# Mutations of a nanobody against a Vibrio STAS domain-containing protein

The starting design was a 121-residue nanobody (VHH), modelled lying along the N-terminal part of a STAS domain-containing protein from Vibrio. All structures and binding effects were computed, not measured.

Target sequence: MNIKIEFAYLVDHVGVEEAETLLTWMESTPGSSVNLKHCKHVHSAVLQALMYEKPRVTVLPNDPELKQWLSAANIIGKGESSHV

Starting nanobody: QVQLVESGGGLVQAGGSLRLSCAASGYTSYIYVTGWFRQAPGKEREGVAAMDKNGAIILYADSVKGRFTISRDKGKNTVYLQMDSLKPEDTATYYCAAGDTGWSIHDYTHWGQGTQVTVSS

Numbering is sequential along each chain rather than by an antibody scheme. Target residues are labelled as such, and all others belong to the nanobody.

CDR2 ran alongside a target strand, with backbone hydrogen bonds from Ala56 to target Val11 and from Ile58 to target Tyr9. Ile57 and Leu59 lay between that strand and a neighbouring helix, which Tyr32 of CDR1 and Trp103 of CDR3 also contacted. Framework residues met the target's N-terminal end. Each mutant was built on the running best, and its mutations were kept only if it improved on that design.

## 1. Asn54 to Gly and Leu59 to Phe

Asn54 hydrogen-bonded to target Glu17 and Glu18, while Leu59 packed against target Ile5, Ala8 and Trp25. Predicted affinity after the two mutations was essentially unchanged. Gly54 gave up those hydrogen bonds, and Phe59 kept the leucine's partners. The hydrophobic patch seemed to accept an aromatic ring, although opposing effects of the two mutations could have cancelled.

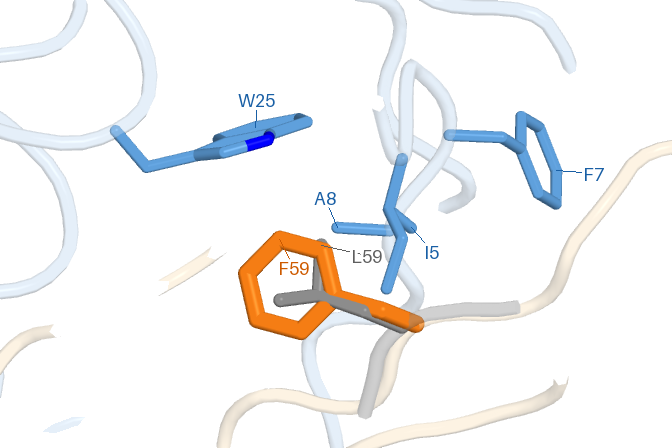
Leu59 to Phe beside target Ile5, Phe7, Ala8 and Trp25, with the old side chain in gray, the new one in orange and target residues in blue. Throughout, dashed lines are the polar contacts of just the one model drawn; only those that persist from model to model count as bonds in the text.

## 2. Asp52 to Lys and Gly55 to Trp

In CDR2, Asp52 sat near the like charge of target Glu18, and Gly55 grazed target Val11. The pair was predicted to be detrimental to binding. No reliable binding mode emerged. Lysine should complement a glutamate, so its length or the bulk of tryptophan may have disturbed the loop.

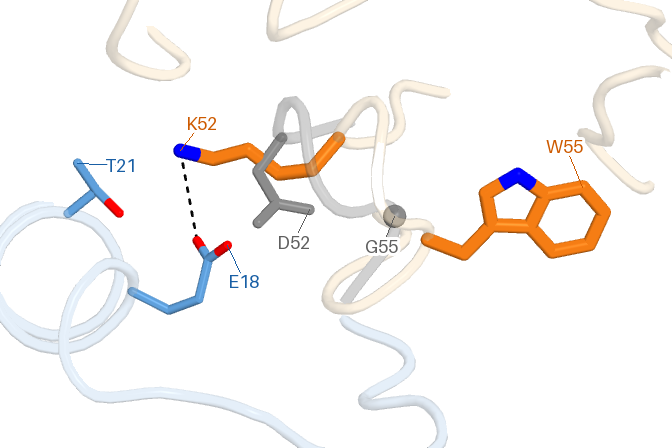
Asp52 to Lys and Gly55 to Trp, with target Glu18 and Thr21.

## 3. Thr101 to Arg

Thr101 in CDR3 made only glancing contact with target Thr21. The mutant complex was predicted to be about as tight as that of the running best. Arg101 found no lasting partner, suggesting that a positive charge adds little unless it engages an acidic group.

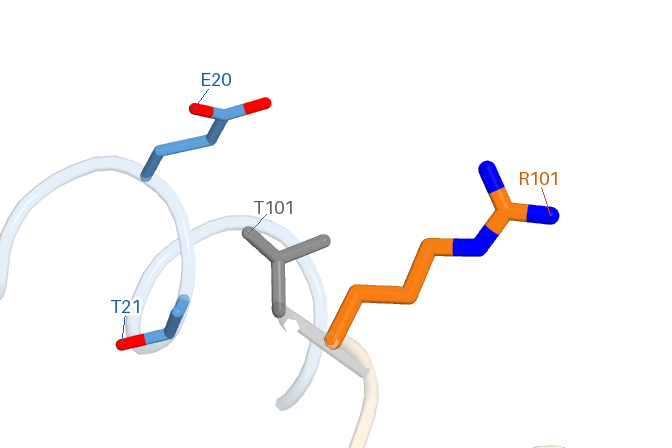
Thr101 to Arg, with target Glu20 and Thr21.

## 4. Tyr32 to Phe and Ala56 to Thr

Tyr32 packed against target Glu17 and Thr21 and hydrogen-bonded to target Glu18 and the Glu17 backbone. Ala56, besides its backbone bond, touched target Val14 and Glu18. With both mutations, the modelled interaction persisted largely unaltered. Phe32 made no stable contact, while Thr56 retained the backbone bond and target Val14. The tyrosine hydroxyl therefore seemed dispensable in this setting.

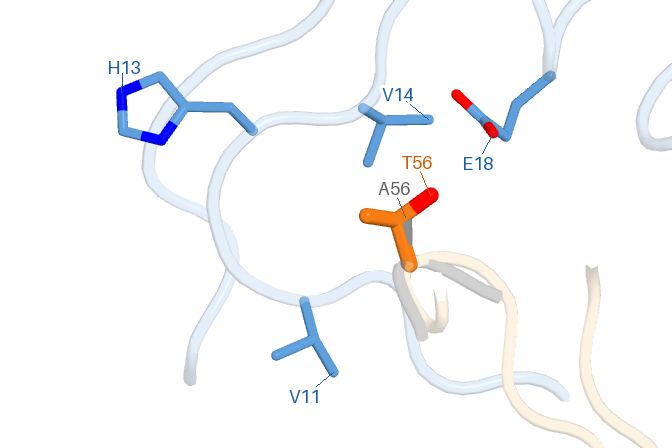
Ala56 to Thr, with target Val11, His13, Val14 and Glu18.

## 5. Ile57 to Ser

Ile57 rested against target Leu10, Glu18 and Leu22. The serine mutant was predicted to be a worse binder than the running best. It could not be placed on the target with confidence, probably because a small polar side chain left the two target leucines without a hydrophobic partner.

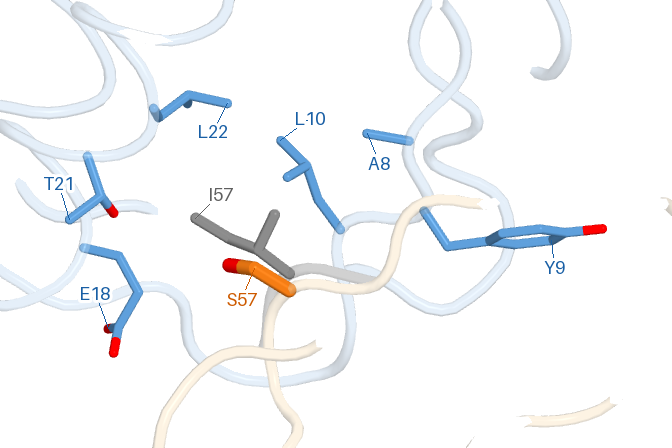
Ile57 to Ser in superimposed designs, with target Leu10, Glu18, Thr21 and Leu22.

## 6. Gly102 to Pro

Gly102 in CDR3 had no persistent target contact. With proline there, the nanobody was predicted to bind more tightly, and this mutant became the running best. Pro102 packed against target Glu20, and its backbone hydrogen-bonded to target Thr21. Ile57 and Ile105 also gained contact with that threonine, although Trp103 lost its hydrogen bond there. The ring may have stiffened CDR3 in a shape suited to the helix.

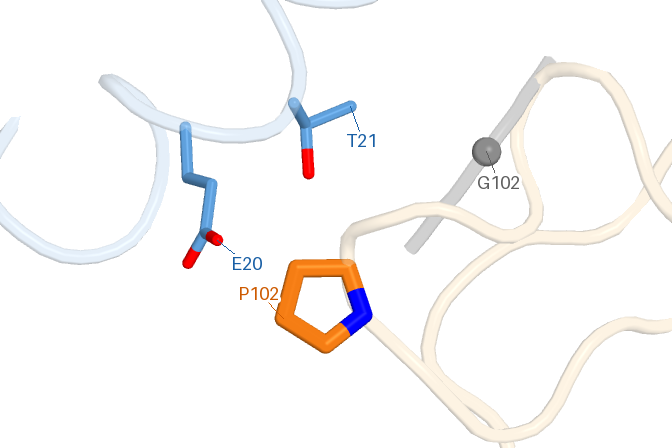
Gly102 to Pro in superimposed designs, with target Glu20 and Thr21.

## 7. Leu59 to Tyr

Leu59 occupied the patch formed by target Ile5, Ala8 and Trp25. Predicted affinity after the mutation was greatly reduced, and no dependable pose was found. Since phenylalanine had been tolerated in mutant 1, albeit in another background, the likely difficulty was fitting a hydroxyl into nonpolar surroundings.

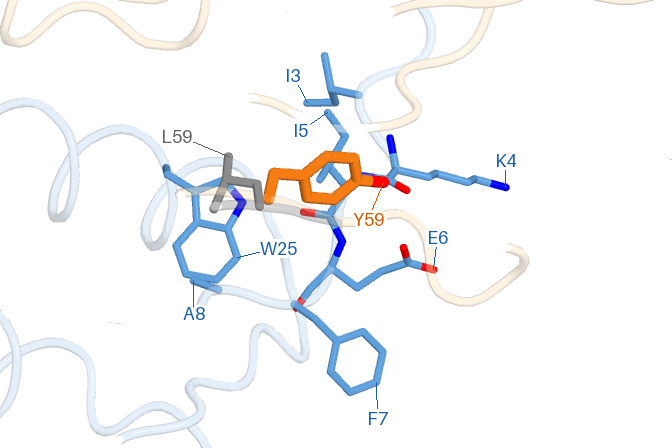
Leu59 to Tyr in superimposed designs, with target Ile5, Phe7, Ala8 and Trp25.

## 8. Ile57 to Val

Ile57 now touched target Leu10, Glu18, Thr21 and Leu22. Shortening it to valine was computed to be detrimental to binding. Val57 kept target Leu10 and Glu18 but lost Thr21 and Leu22, suggesting that the position needed reach as well as hydrophobicity.

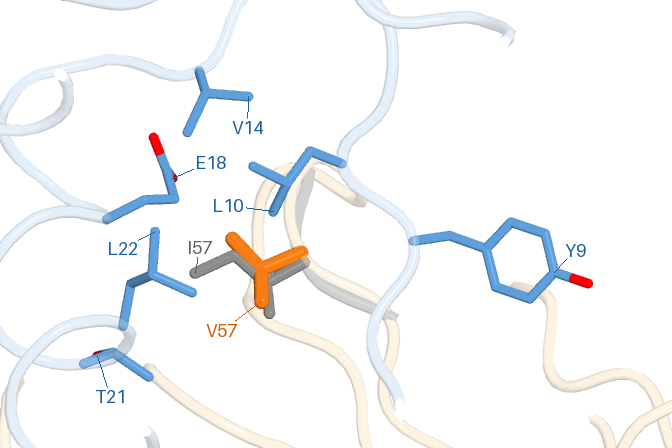
Ile57 to Val, with target Leu10, Glu18, Thr21 and Leu22.

## 9. Asn54 to Arg and Ile57 to Leu

Asn54 hydrogen-bonded to target Glu17 and Glu18, and Ile57 bridged the target's strand and helix. The mutant complex was predicted to be tighter than that of the running best, and both mutations were carried forward. Arg54 formed salt bridges with those glutamates, Leu57 preserved the isoleucine's contacts, and Tyr60 gained a backbone hydrogen bond with target Glu6. Charge complementarity was a plausible cause, but neither mutation was tested alone.

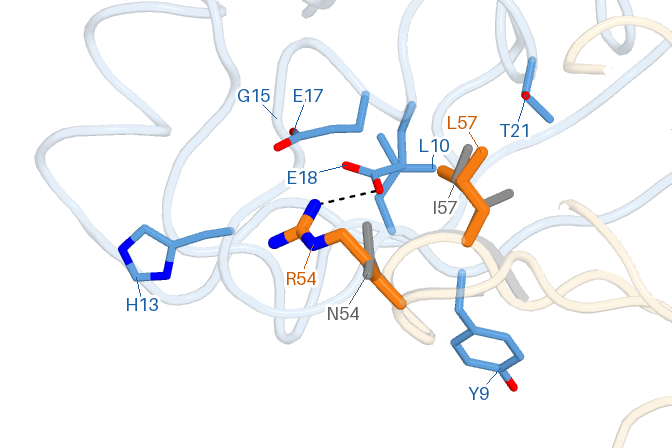
Asn54 to Arg and Ile57 to Leu, with target Leu10, Glu17, Glu18 and Thr21.

## 10. Leu57 to Val and Pro102 to Leu

Leu57 packed against target Leu10, Glu18, Thr21 and Leu22, while Pro102 engaged target Glu20 and Thr21. Once both were replaced, the predicted interaction weakened sharply. Val57 no longer reached target Thr21. Leu102 touched that residue but lost the hydrogen bond to it and the contact with target Glu20. Poorer filling and a more flexible CDR3 may both have contributed.

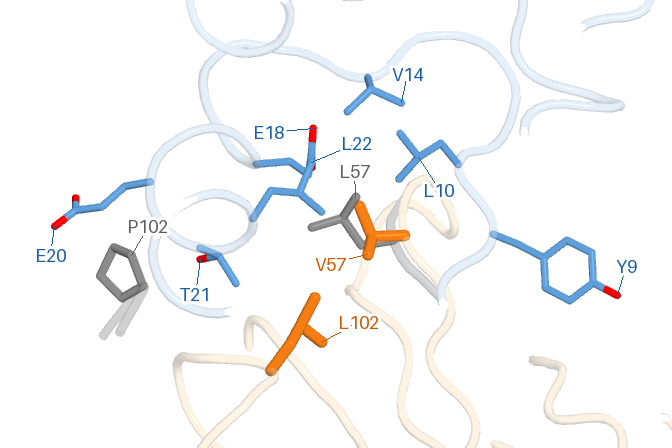
Leu57 to Val and Pro102 to Leu, with target Leu10, Glu20, Thr21 and Leu22.

## 11. Tyr32 to Leu

Tyr32 retained a hydrogen bond to the backbone of target Glu17. The leucine mutant was predicted to be a much worse binder than the running best. Leu32 made no lasting contact, and Pro102 lost its hold on target Glu20 and Thr21. Because phenylalanine had also lacked the hydrogen bond without evident cost, the aromatic ring may have mattered more, perhaps by supporting CDR3.

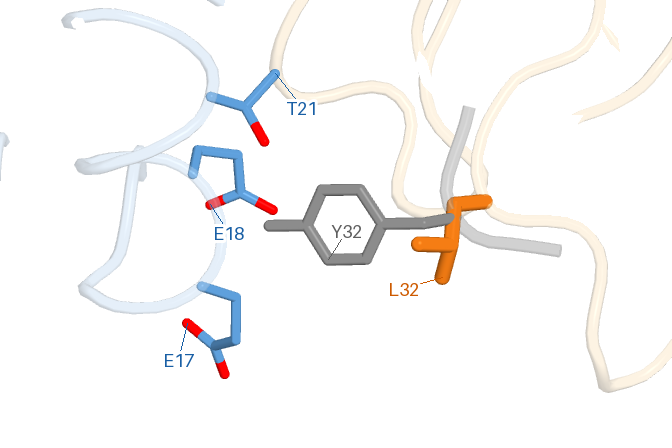
Tyr32 to Leu, with target Glu17, Glu18 and Thr21.

## 12. Ala50 to Asp

Ala50 in CDR2 only brushed target Ile5. With aspartate there, the nanobody was predicted to bind far less tightly, and its position on the target was uncertain. A carboxylate beside this hydrophobic patch would probably shed water without finding a compensating partner.

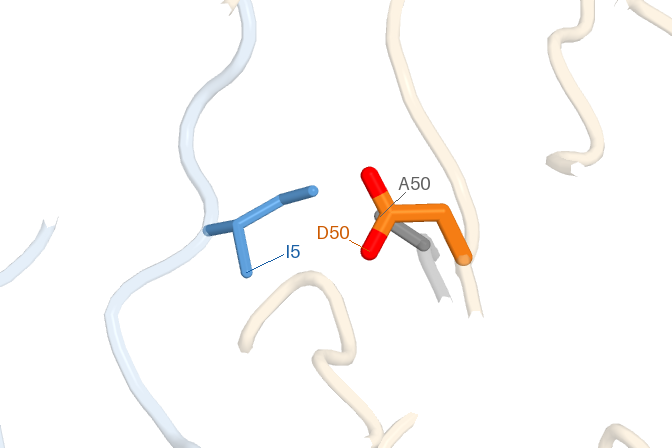
Ala50 to Asp, with target Ile5.

## 13. Tyr32 to Glu and Thr109 to Leu

Tyr32 bonded to the backbone of target Glu17, whereas Thr109 in CDR3 had no regular target contact. Predicted affinity after these mutations was reduced. Neither new residue engaged the target, and Pro102 again lost its contacts. This fitted a supporting role for the ring at position 32, although repulsion from the acidic helix or an effect of Leu109 remained possible.

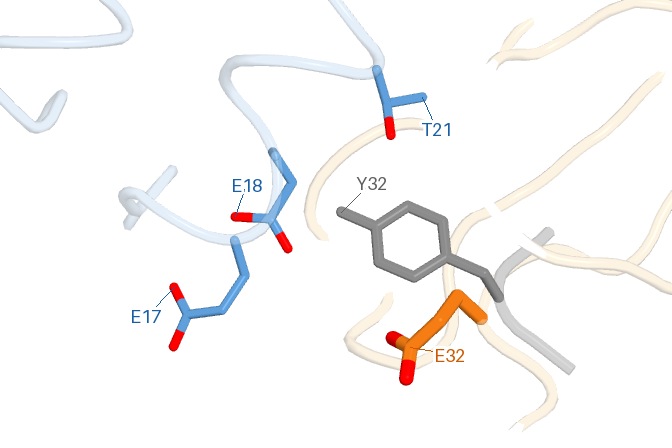
Tyr32 to Glu, with target Glu17, Glu18 and Thr21.

## 14. Leu57 to Ser

Leu57 lay among target Leu10, Glu18, Thr21 and Leu22. Serine was predicted to be highly detrimental to binding. As in mutant 5, no convincing complex emerged, so the salt bridges from Arg54 apparently could not replace hydrophobic packing here.

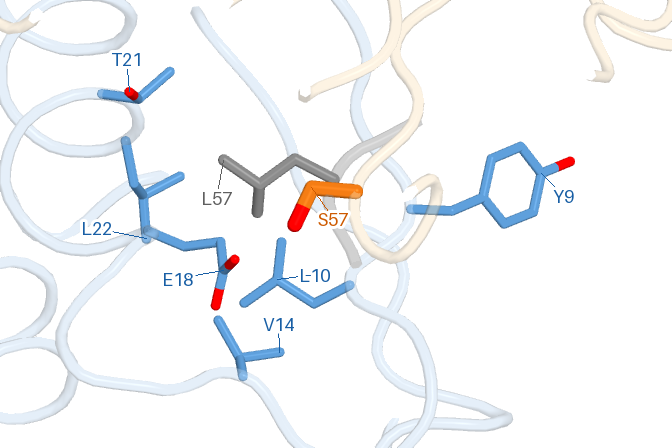
Leu57 to Ser in superimposed designs, with target Leu10, Glu18, Thr21 and Leu22.

## 15. Ile58 to Leu

Ile58 paired through its backbone with target Tyr9 and packed against target Val11. The mutant complex was predicted to be tighter, and it became the running best. Leu58 kept the same interactions, so local contacts did not explain the gain. Further away, Glu44 engaged target Met1 and Asn2, and His106 hydrogen-bonded to target Ser28, possibly reflecting a small shift in seating.

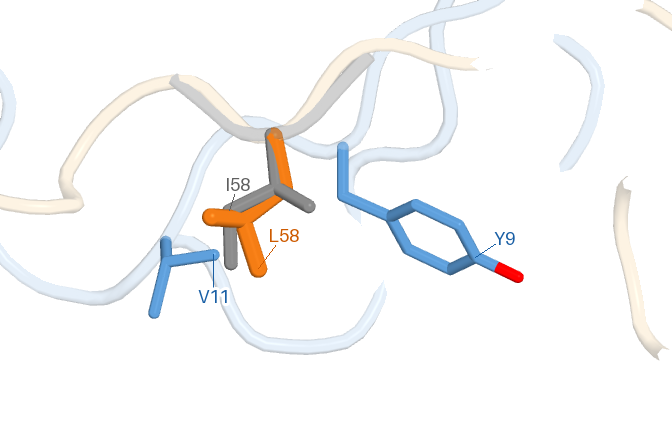
Ile58 to Leu, with target Tyr9 and Val11.

## 16. Asp52 to Glu and Leu57 to Met

Asp52 lay against target Glu18 despite their like charges, and Leu57 packed on target Leu10, Glu18, Thr21 and Leu22. Once both mutations were introduced, the modelled interaction weakened. Glu52 preserved the charge conflict, Met57 lost target Glu18, and Arg54 lost a hydrogen bond to the backbone of target His13. Either the longer acid or the more flexible methionine could have been responsible.

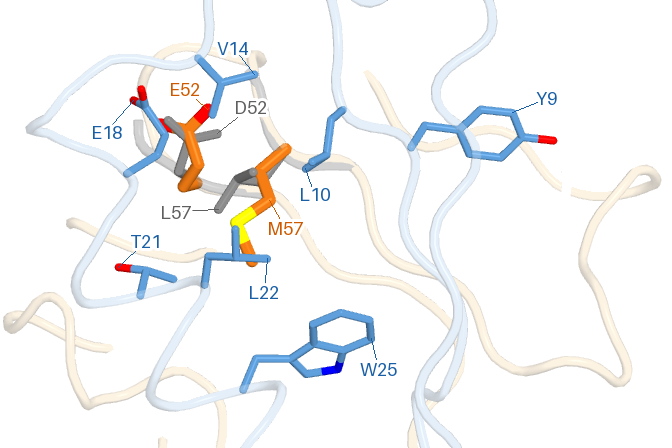
Asp52 to Glu and Leu57 to Met, with target Leu10, Glu18, Thr21 and Leu22.

## 17. Leu57 to Pro and Pro102 to Tyr

Leu57 spanned the target's strand and helix, and Pro102 met target Glu20 and Thr21. The double mutant was predicted to be a far worse binder than the running best, with no trustworthy pose. Proline may have distorted the CDR2 strand, and tyrosine may have altered the shape of CDR3, but their effects could not be separated.

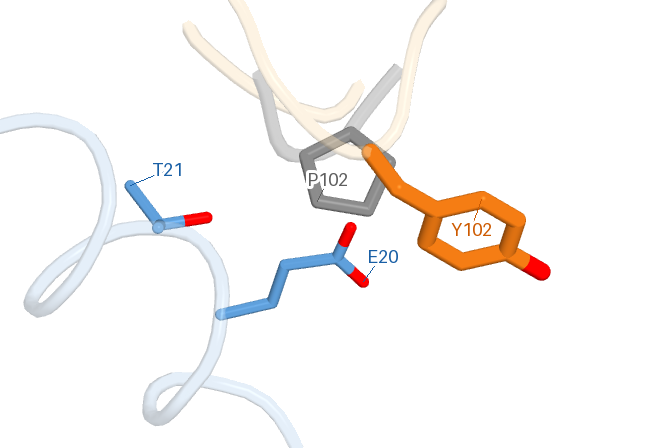
Pro102 to Tyr in superimposed designs, with target Glu20 and Thr21.

## 18. Gly55 to Ser and Trp103 to Ser

Gly55 lightly touched target Val11, and Trp103 packed against target Glu20. With both serines, the nanobody was predicted to bind more tightly, and both were carried forward. Ser55 remained peripheral. Ser103 hydrogen-bonded to target Thr24 and to the backbone of target Thr24 and Trp25, while Pro102 packed against target Thr21 and Trp25. Some framework contacts at the target's N-terminus were lost. The smaller residue at 103 may have let CDR3 settle against the helix, though Ser55 could also have contributed.

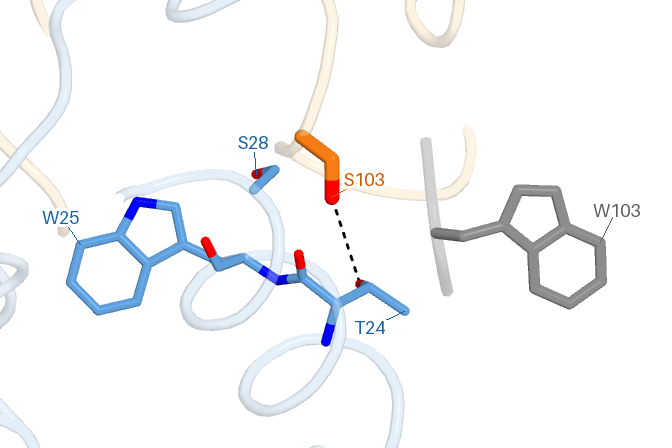
Trp103 to Ser in superimposed designs, with target Thr24, Trp25 and Ser28.

## 19. Leu58 to Pro

Leu58 formed a backbone hydrogen bond with target Tyr9 and touched target Val11. Predicted affinity after the mutation was greatly reduced. Pro58 merely skimmed target Phe7, Ala8 and Tyr9, and Glu46 lost a salt bridge to target Lys4. Proline has no amide hydrogen to donate, which probably broke the strand pairing.

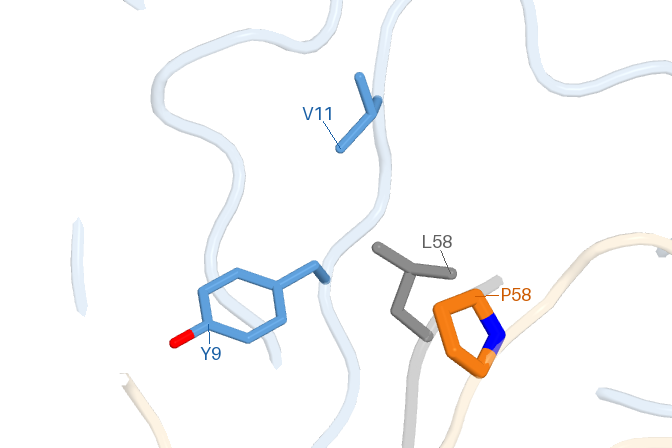
Leu58 to Pro, with target Tyr9 and Val11.

## The best design and the target's preferences

Mutant 18 was the best overall, with a confidently modelled interface and far better predicted binding than the starting design. It carried Asn54 to Arg, Gly55 to Ser, Ile57 to Leu, Ile58 to Leu, Gly102 to Pro and Trp103 to Ser.

Final nanobody: QVQLVESGGGLVQAGGSLRLSCAASGYTSYIYVTGWFRQAPGKEREGVAAMDKRSALLLYADSVKGRFTISRDKGKNTVYLQMDSLKPEDTATYYCAAGDTPSSIHDYTHWGQGTQVTVSS

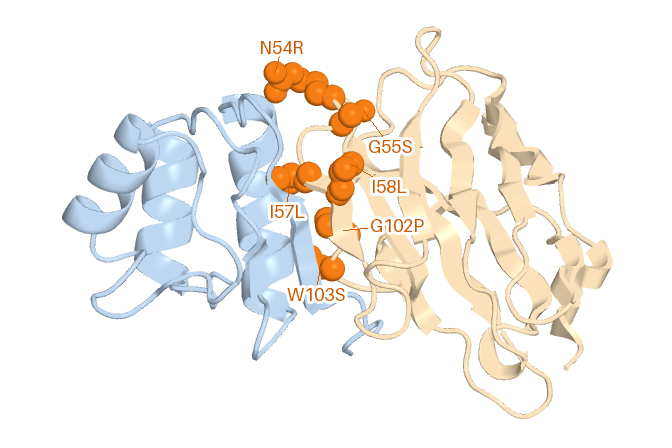
The whole final complex, with the target in pale blue, the nanobody in pale orange and side chains that differ from the start as orange spheres.

The predictions favored an interface built on backbone pairing, with Ala56, Leu58 and Tyr60 bonded along the target segment from Glu6 to Val11. Hydrophobic side chains completed this core: leucine or isoleucine at 57 against target Leu10 and Leu22, leucine at 58 against target Val11, and leucine or possibly phenylalanine at 59 against target Ala8 and Trp25.

Along the target helix, they favored proline at 102 and an aromatic residue at 32, although Tyr32 was not among the final contacts. Arginine at 54 facing target Glu17 and Glu18, and serine at 103 beside target Thr24, also appeared suitable, but each was tested only with a second mutation.

The predictions argued against short or polar residues at 57, proline at 58, tyrosine at 59, aspartate at 50 and loss of the ring at 32. The like-charge pairings of Asp52 with target Glu18 and Asp62 with target Glu6 remained, and no mutant showed that removing them would help.